# A minibinder against a Mesorhizobium transcriptional repressor

The binder covers a mostly helical surface, with adjoining strands, on a transcriptional repressor from Mesorhizobium sp. VK22E, possibly one domain of the protein. Nonpolar and aromatic side chains lie there beside charged ones. All structures and binding effects here are computed, and none is measured.

Target sequence: MIFRPTDEKPSSCSQKLTRNQRLVLEAIEQATRPIGAYDILKKLHSLGLRSPIQVYRATEKLIAYGTIHRVEKLNAFVPCSHLHPQGRHLTVLAVCDCCGKVMELHDGAMEKEINQLAGRANLTVTDSTLEVNVLCADCAGR

Starting binder: SRRERKLRRILRFMGLELSPGQRAELVRLAEEYAAAEGDPAAAARIMDEDKARGLRFLGDQISQEDAEQILEEVAQ

Here is the predicted structure of the unmutated complex.
Amino acid sequence: MIFRPTDEKPSSCSQKLTRNQRLVLEAIEQATRPIGAYDILKKLHSLGLRSPIQVYRATEKLIAYGTIHRVEKLNAFVPCSHLHPQGRHLTVLAVCDCCGKVMELHDGAMEKEINQLAGRANLTVTDSTLEVNVLCADCAGR
Amino acid sequence: SRRERKLRRILRFMGLELSPGQRAELVRLAEEYAAAEGDPAAAARIMDEDKARGLRFLGDQISQEDAEQILEEVAQ
């Protein structure tokens, strides 16, 4: 049998999620597209999450744990697909202008260049996210 | 400020728009609420006396209960 490493993100945040955090994460993971706050509320209303602040608090913790990303261009969330749980990382979110598909990308060379640029200015990078407008392969074939 | 950044994050999450002056007023209310942290009676008066002014900006967009929860969250 060929052993595969786990696909899940190992981190210092391996502790159990609260019920609200788990429900919000599941709603985001089950969505077929990036999902916004009101759609999360709609999905979870019957399960007791009726306040936007409850959803806000859960998403803030999930972002801090690295289990979801906020997509600023769409005011929406996507699950994190990163399999390499290192400290400071550059996350690239490629957002298709045509269909809204979001793809998570990582590149160590780009991350190194950003850290070196910040270092030349005596800055320490604590977090890096880059959103890039793209045309995905499916939409490019149209 | 830290509270203003947090407020802007919450407003963006909820799809709400406030002017810079409205945001400053809410941050001021949050600062007053936080300063009364050890005195529940003072905190309750701040919530009552200022909420008509500080929370009216949110109008019909959200319930009064949610607006109060926003203020409490920003105050933390």

The 76-residue binder meets the target through helices 1 and 4. Every mutation is in the binder, and each variant is compared with its parent, the best design so far.

## Phe13 to Ala, Met14 to Tyr

Problem. In helix 1, Phe13 rests against target Ala37, Val55, Tyr56 and Phe77. Met14 touches target Pro52 and makes a backbone hydrogen bond with Tyr38. What follows from shrinking one and enlarging the other?

Solution. Computed binding goes down, and the binder cannot be placed reliably. Alanine probably leaves the nonpolar patch underfilled, though tyrosine may contribute.

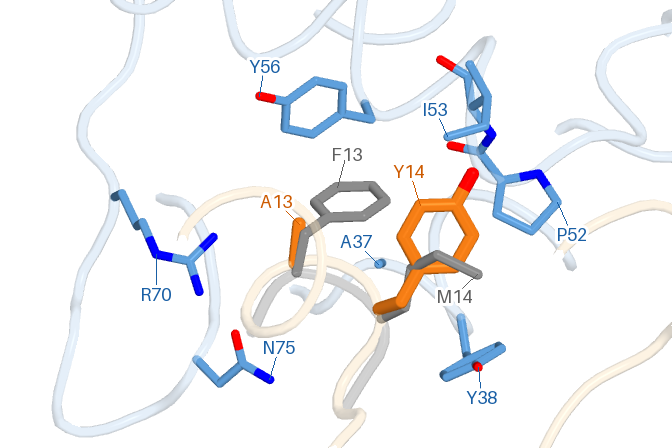
Phe13 to Ala and Met14 to Tyr on the parent's pose near target Tyr38 and Tyr56, with old side chains gray, new ones orange and target residues blue. Each close-up shows one of several predicted models, with close polar atoms joined by dashes; the text counts only contacts that most of the models share.

## Ile10 to Leu, Phe13 to Glu

Problem. Ile10, also in helix 1, shares target Tyr56 with Phe13. How do an isomer and an acid fare?

Solution. Computed binding goes down, leaving the pose uncertain. Burying a charge among nonpolar groups is the likelier cost.

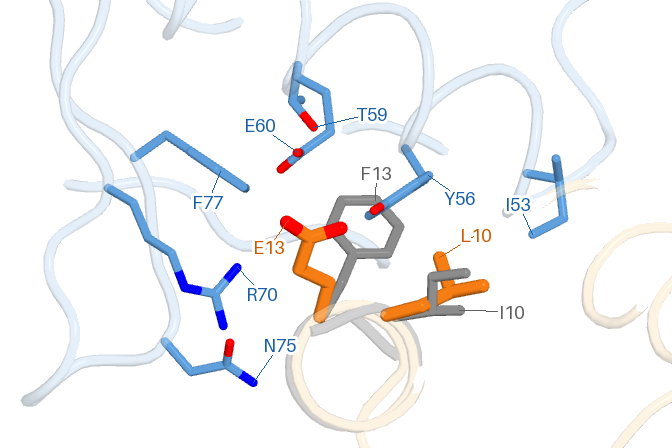
Ile10 to Leu and Phe13 to Glu on the parent's pose, near target Tyr56 and Phe77.

## Arg12 to Gln, Phe13 to Leu, Glu73 to Asp

Problem. Arg12 pairs with target Glu72, lies against like-charged Arg70 and bonds through backbone to Asn75. Glu73, in helix 4, touches target Tyr56 and pairs with Arg57. What if both shorten, along with Phe13?

Solution. Computed binding goes down, with no dependable pose. Weakened salt bridges could be responsible, but no mutation is isolated.

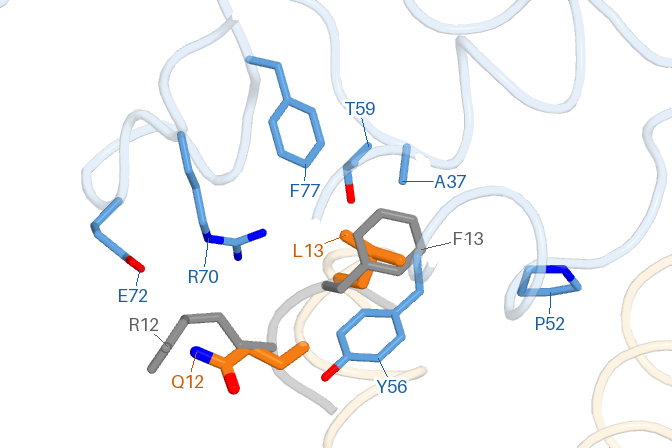
Arg12 to Gln and Phe13 to Leu near target Tyr56, Arg70 and Glu72.

## Arg12 to Leu, Phe13 to Trp

Problem. Arg12 bridges to target Glu72, and Phe13 covers the nonpolar patch. Does more hydrophobic bulk help?

Solution. Computed binding goes down, and placement is unclear. Leucine cannot form the bridge, and tryptophan may be too large.

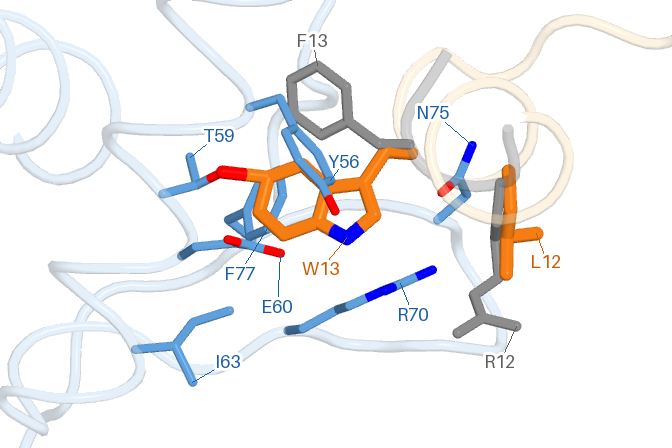
Arg12 to Leu and Phe13 to Trp near target Tyr56, Arg70 and Phe77.

## Phe13 to Gln, Glu73 to Tyr

Problem. Both old residues touch target Tyr56. Can an amide and a new ring replace them?

Solution. Computed binding goes down, without a settled pose. Polarity at 13 and loss of the charge facing target Arg57 are both plausible causes.

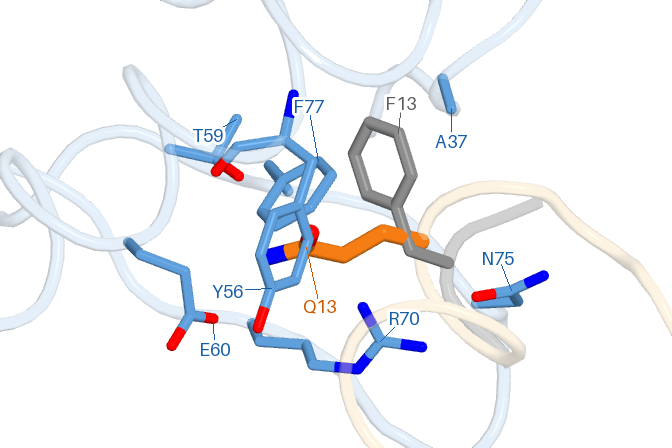
Phe13 to Gln on the parent's pose, near target Ala37, Tyr56 and Phe77.

## Ile10 to Met, Glu73 to Arg

Problem. Ile10 leans on target Tyr56, and Glu73 pairs with target Arg57. What do added flexibility and a reversed charge do?

Solution. Computed binding goes down, and the pose is unresolved. Arginine may repel target Arg57, though methionine's share is unknown.

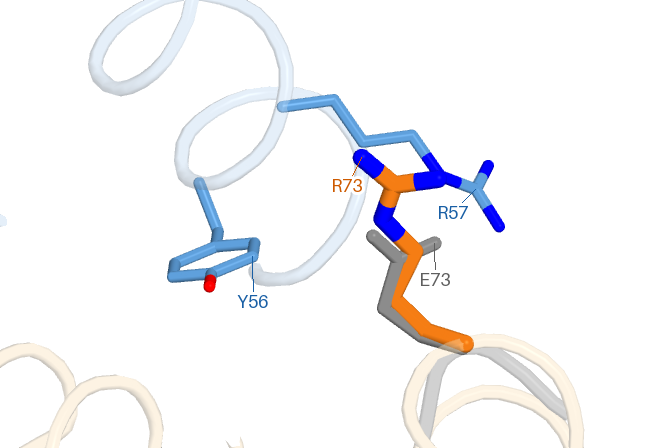
Glu73 to Arg on the parent's pose, beside target Tyr56 and Arg57.

## Arg12 to Ala

Problem. Arg12 sits between target Glu72 and Arg70. What does trimming it alone do?

Solution. Computed binding stays about level, although the pose is uncertain. Lost attraction and relieved repulsion may roughly cancel. The parent stays.

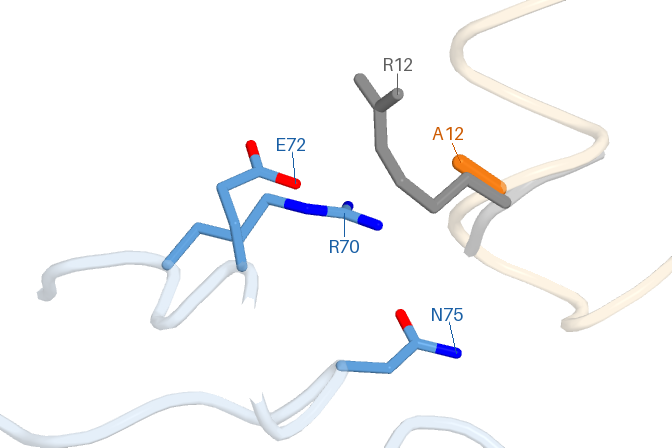
Arg12 to Ala near target Arg70, Glu72 and Asn75.

## Ile70 to Val

Problem. Ile70, in helix 4, only grazes target Ile53. Does one carbon fewer matter?

Solution. Computed binding goes up, and this variant becomes the parent. Val70 now nestles against target Ile53, perhaps because the smaller side chain lets the helix settle closer.

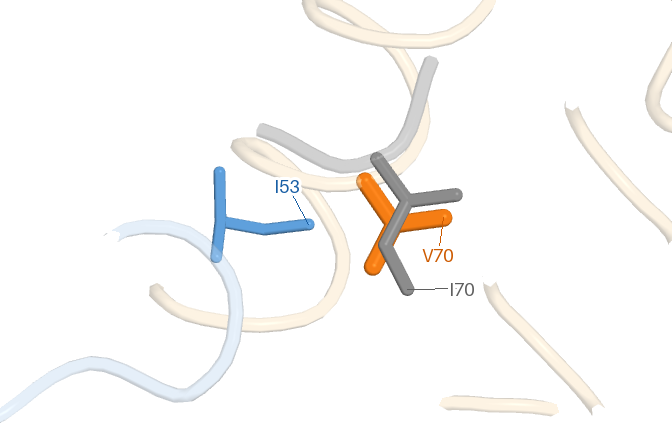
Ile70 to Val beside target Ile53.

## Phe13 to Leu, Ile46 to Val

Problem. Phe13 now also reaches target Pro52, while Ile46, in helix 3, has no lasting target contact. What if both shrink?

Solution. Computed binding goes down sharply, with no reliable placement. Valine might loosen the binder's fold, but its effect cannot be separated from leucine's.

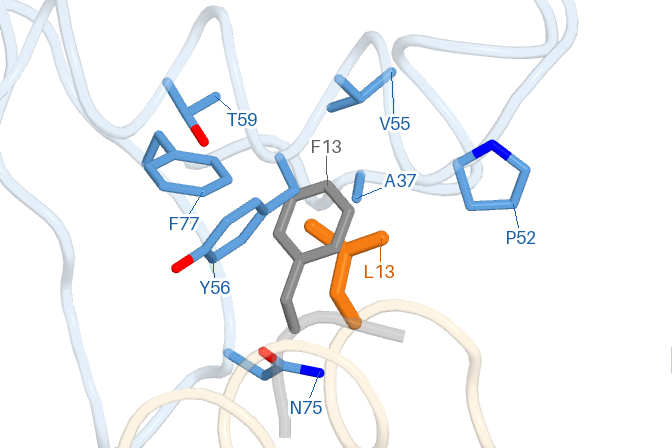
Phe13 to Leu near target Ala37, Pro52 and Tyr56.

## Ala34 to Arg, Asp50 to Phe, Gln69 to Gly

Problem. Ala34 (helix 2) and Asp50 (helix 3) make no regular target contact. Gln69 (helix 4) hydrogen-bonds to target Ser51 and touches Ile53. What does replacing all three do?

Solution. Computed binding goes up, and all three carry forward. Arg34 and Phe50 stay off the interface, and Gly69 merely brushes target Ile53 and Arg57. These contacts do not explain the gain.

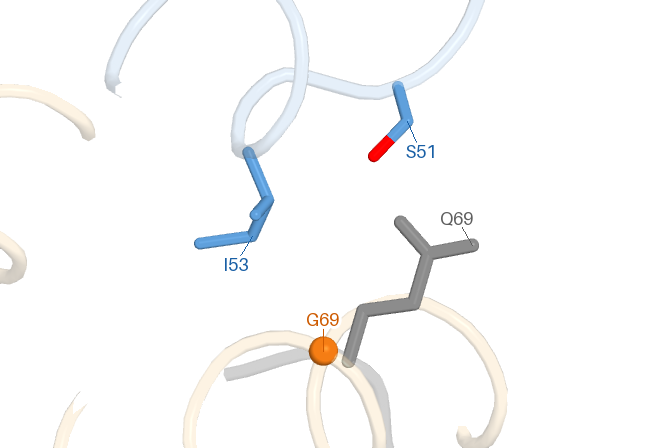
Gln69 to Gly near target Ser51 and Ile53.

## Arg12 to Ser, Asp66 to Val

Problem. Arg12, still near target Arg70, now engages Glu72's charge and backbone as well as Asn75. Asp66, in helix 4, touches target Pro52. Can small neutral residues substitute?

Solution. Computed binding goes down. Ser12 keeps only the backbone bond with target Asn75, Val66 still meets Pro52, and binder Met14 gains target Ile53. Losing the hold on target Glu72 may be the cost in this parent.

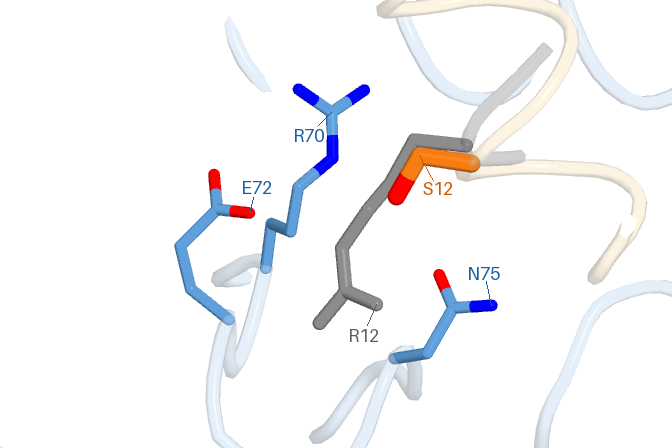
Arg12 to Ser near target Arg70, Glu72 and Asn75.

## Phe13 to Met, Asp66 to Glu, Glu73 to His

Problem. Phe13 and Asp66 share target Pro52, and Glu73 pairs with target Arg57. How do these replacements fare?

Solution. A large fall in computed binding comes with an undetermined pose. Mostly neutral histidine probably forfeits the salt bridge, though any of the three could matter.

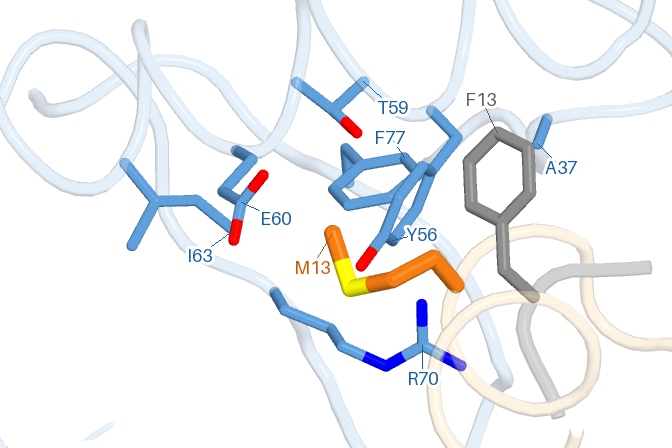
Phe13 to Met near target Ala37, Tyr56 and Phe77.

## Phe13 to Leu, Gly54 to Val

Problem. Phe13 spans the nonpolar patch, whereas Gly54, in helix 3, has no stable target contact. What does this pairing do?

Solution. Computed binding goes up sharply, giving a new parent. Leu13 keeps target Ala37, Pro52 and Tyr56 but releases Val55 and Phe77. Binder Lys6 gains target Tyr56, and binder Arg9 meets target Arg70 and takes over the Glu72 salt bridge from binder Arg12.

Val54 stays off the target and may steady the fold. Leu13 appeared in two losing variants, so its value seems to depend on the surrounding sequence.

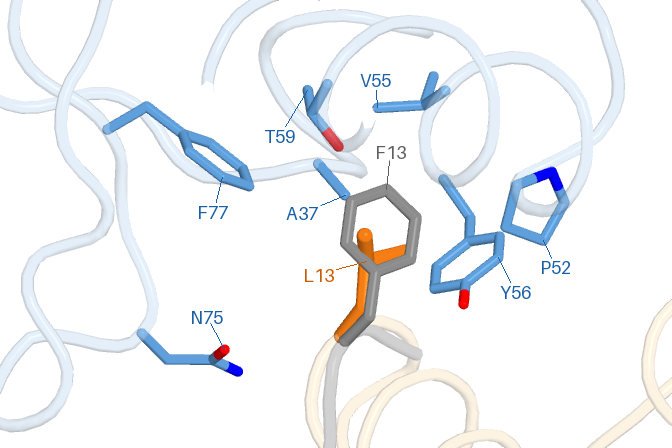
Phe13 to Leu near target Ala37, Pro52, Tyr56 and Phe77.

## Lys6 to Gln, Gly15 to Thr, Asp66 to Asn

Problem. Lys6, in helix 1, lies along target Tyr56, and loop residue Gly15 skims target Asn75. Asp66 now hydrogen-bonds to target Ser51 beside Pro52. Are neutral polar replacements tolerated?

Solution. Computed binding goes down steeply, and no pose is trustworthy. Threonine may strain the loop, or the amides may weaken contacts.

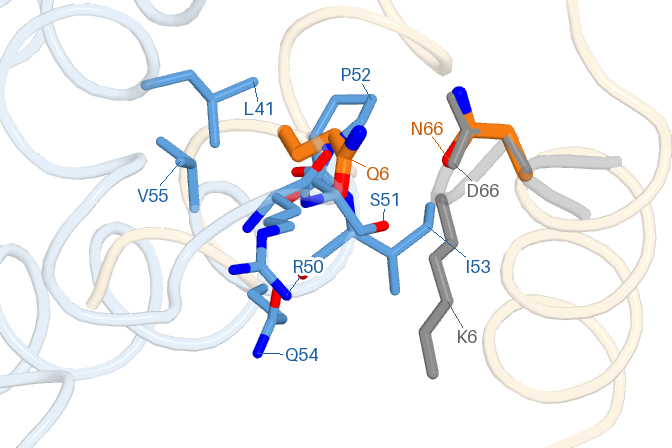
Lys6 to Gln and Asp66 to Asn on the parent's pose, near target Ser51, Pro52 and Ile53.

## Arg12 to Gly

Problem. Arg12 now hydrogen-bonds to the backbone of target Glu72, and both touches and bonds to Asn75. Is its side chain dispensable?

Solution. Computed binding goes down by a wide margin. Gly12 hardly reaches target Asn75, while binder Lys6 and Asp66 lose their packing with target Tyr56 and Pro52. Alanine's earlier neutrality suggests that arginine matters more in this parent, or that glycine destabilizes the helix.

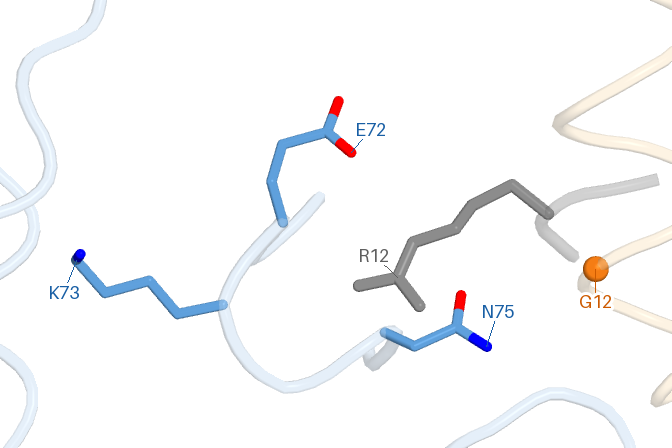
Arg12 to Gly near target Glu72, Lys73 and Asn75.

## Lys6 to His, Asp66 to Ser

Problem. Lys6 contacts target Tyr56, and Asp66 meets target Ser51 and Pro52. Can a ring and a hydroxyl stand in?

Solution. Computed binding goes down heavily, and placement becomes doubtful. These shorter side chains may not reach their partners.

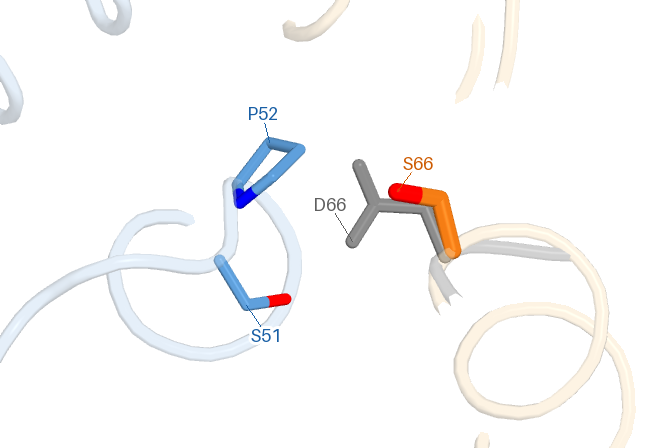
Asp66 to Ser on the parent's pose, beside target Ser51 and Pro52.

## Met14 to Asn, Asp66 to Leu

Problem. Met14 lies against target Tyr38 and Pro52, and Asp66 bonds to target Ser51. What if the nonpolar site turns polar and vice versa?

Solution. Computed binding goes down sharply, without a clear pose. Asparagine probably covers the rings poorly, and leucine's side chain cannot hydrogen-bond.

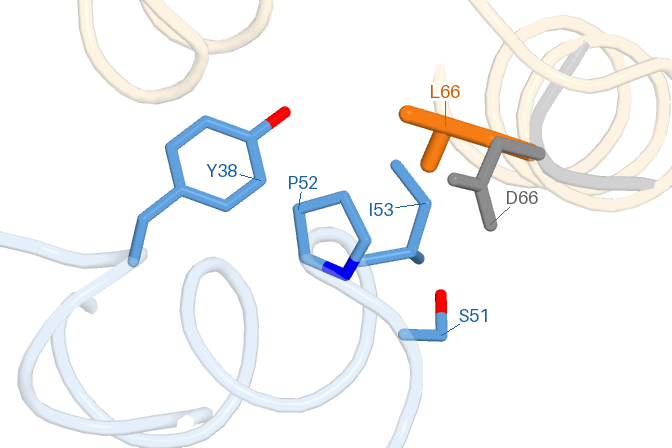
Asp66 to Leu on the parent's pose, near target Ser51 and Pro52.

## Leu13 to Phe, Met14 to Leu, Gly69 to Glu

Problem. Leu13 and Met14 share target Pro52, and Gly69 lightly touches target Ile53. What do a ring, a branch and an acid bring?

Solution. Computed binding goes down a long way. Phe13 regains target Val55, and Glu69 bonds to Ser51 and meets Ile53. However, Leu14 loses target Tyr38, and binder Lys6 and Arg9 lose packing with target Tyr56 and Arg70. Added bulk may displace helix 1.

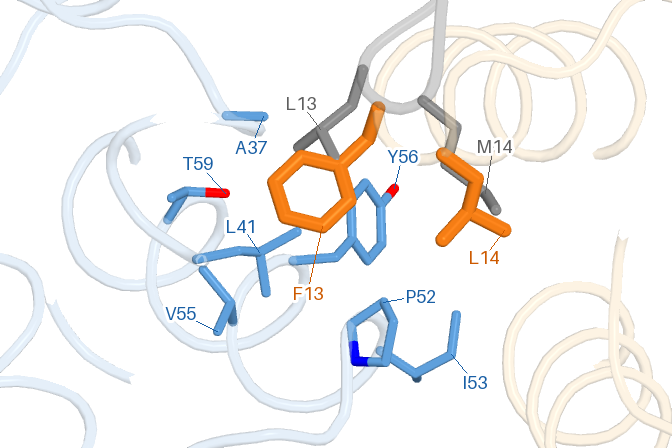
Leu13 to Phe and Met14 to Leu near target Pro52, Val55 and Tyr56.

## Arg9 to Gln, Gly15 to Pro

Problem. Arg9, in helix 1, lies against target Tyr56 and like-charged Arg70 while pairing with Glu72. Gly15 skims target Asn75. What do neutralizing one and stiffening the other do?

Solution. Computed binding goes down greatly. Gln9 only brushes target Tyr56 and Glu60, and Pro15 still skims Asn75. Binder Arg12 recovers target Glu72's salt bridge and Leu13 gains target Phe77, but Leu13 and binder Asp66 both leave target Pro52. Either mutation could have shifted the pose.

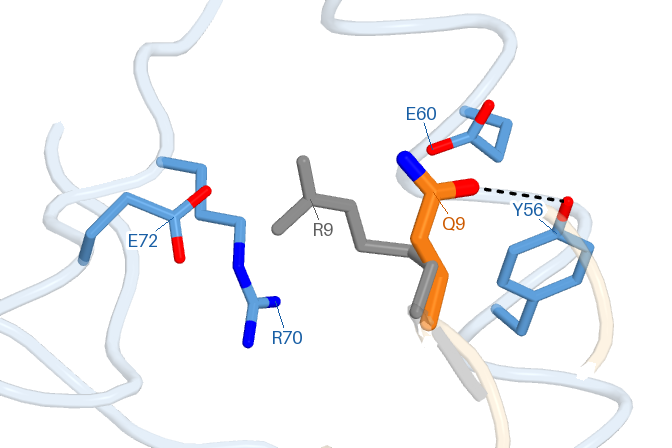
Arg9 to Gln near target Tyr56, Glu60, Arg70 and Glu72.

## What this target wants

The best design comes from the Phe13 to Leu, Gly54 to Val variant and also carries Arg34, Phe50, Gly69 and Val70. Its computed binding is far above the start's, with a confidently predicted interface.

Final binder: SRRERKLRRILRLMGLELSPGQRAELVRLAEEYRAAEGDPAAAARIMDEFKARVLRFLGDQISQEDAEGVLEEVAQ

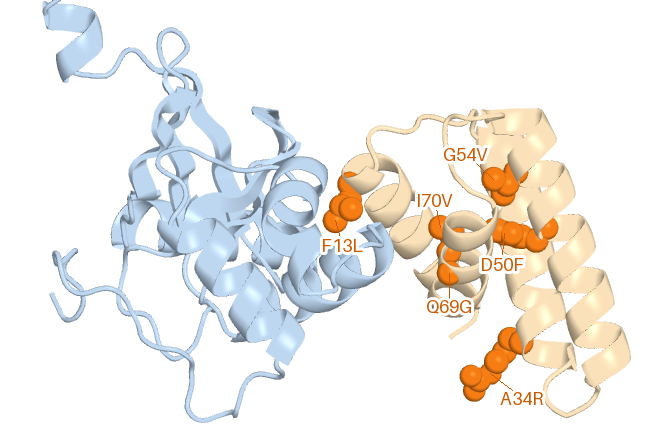
The final complex, with the target pale blue, the binder pale orange and changed side chains as orange spheres.

The predictions favor nonpolar side chains over target Ala37, Tyr38, Pro52 and Tyr56: binder Ile10, Met14 and, alongside Val54, Leu13. Binder Lys6 adds its long chain against target Tyr56, and compact Val70 suits target Ile53.

Around this center they favor binder Arg9 paired with target Glu72, binder Arg12 bonded to target Glu72's backbone and Asn75, binder Asp66 bonded to target Ser51, and binder Glu73 paired with target Arg57.

They disfavor glycine at binder position 12. With less certainty, since the mutations came in groups, they disfavor tiny, polar or oversized residues at 13, and replacing Lys6, Met14, Gly15, Asp66 or Glu73.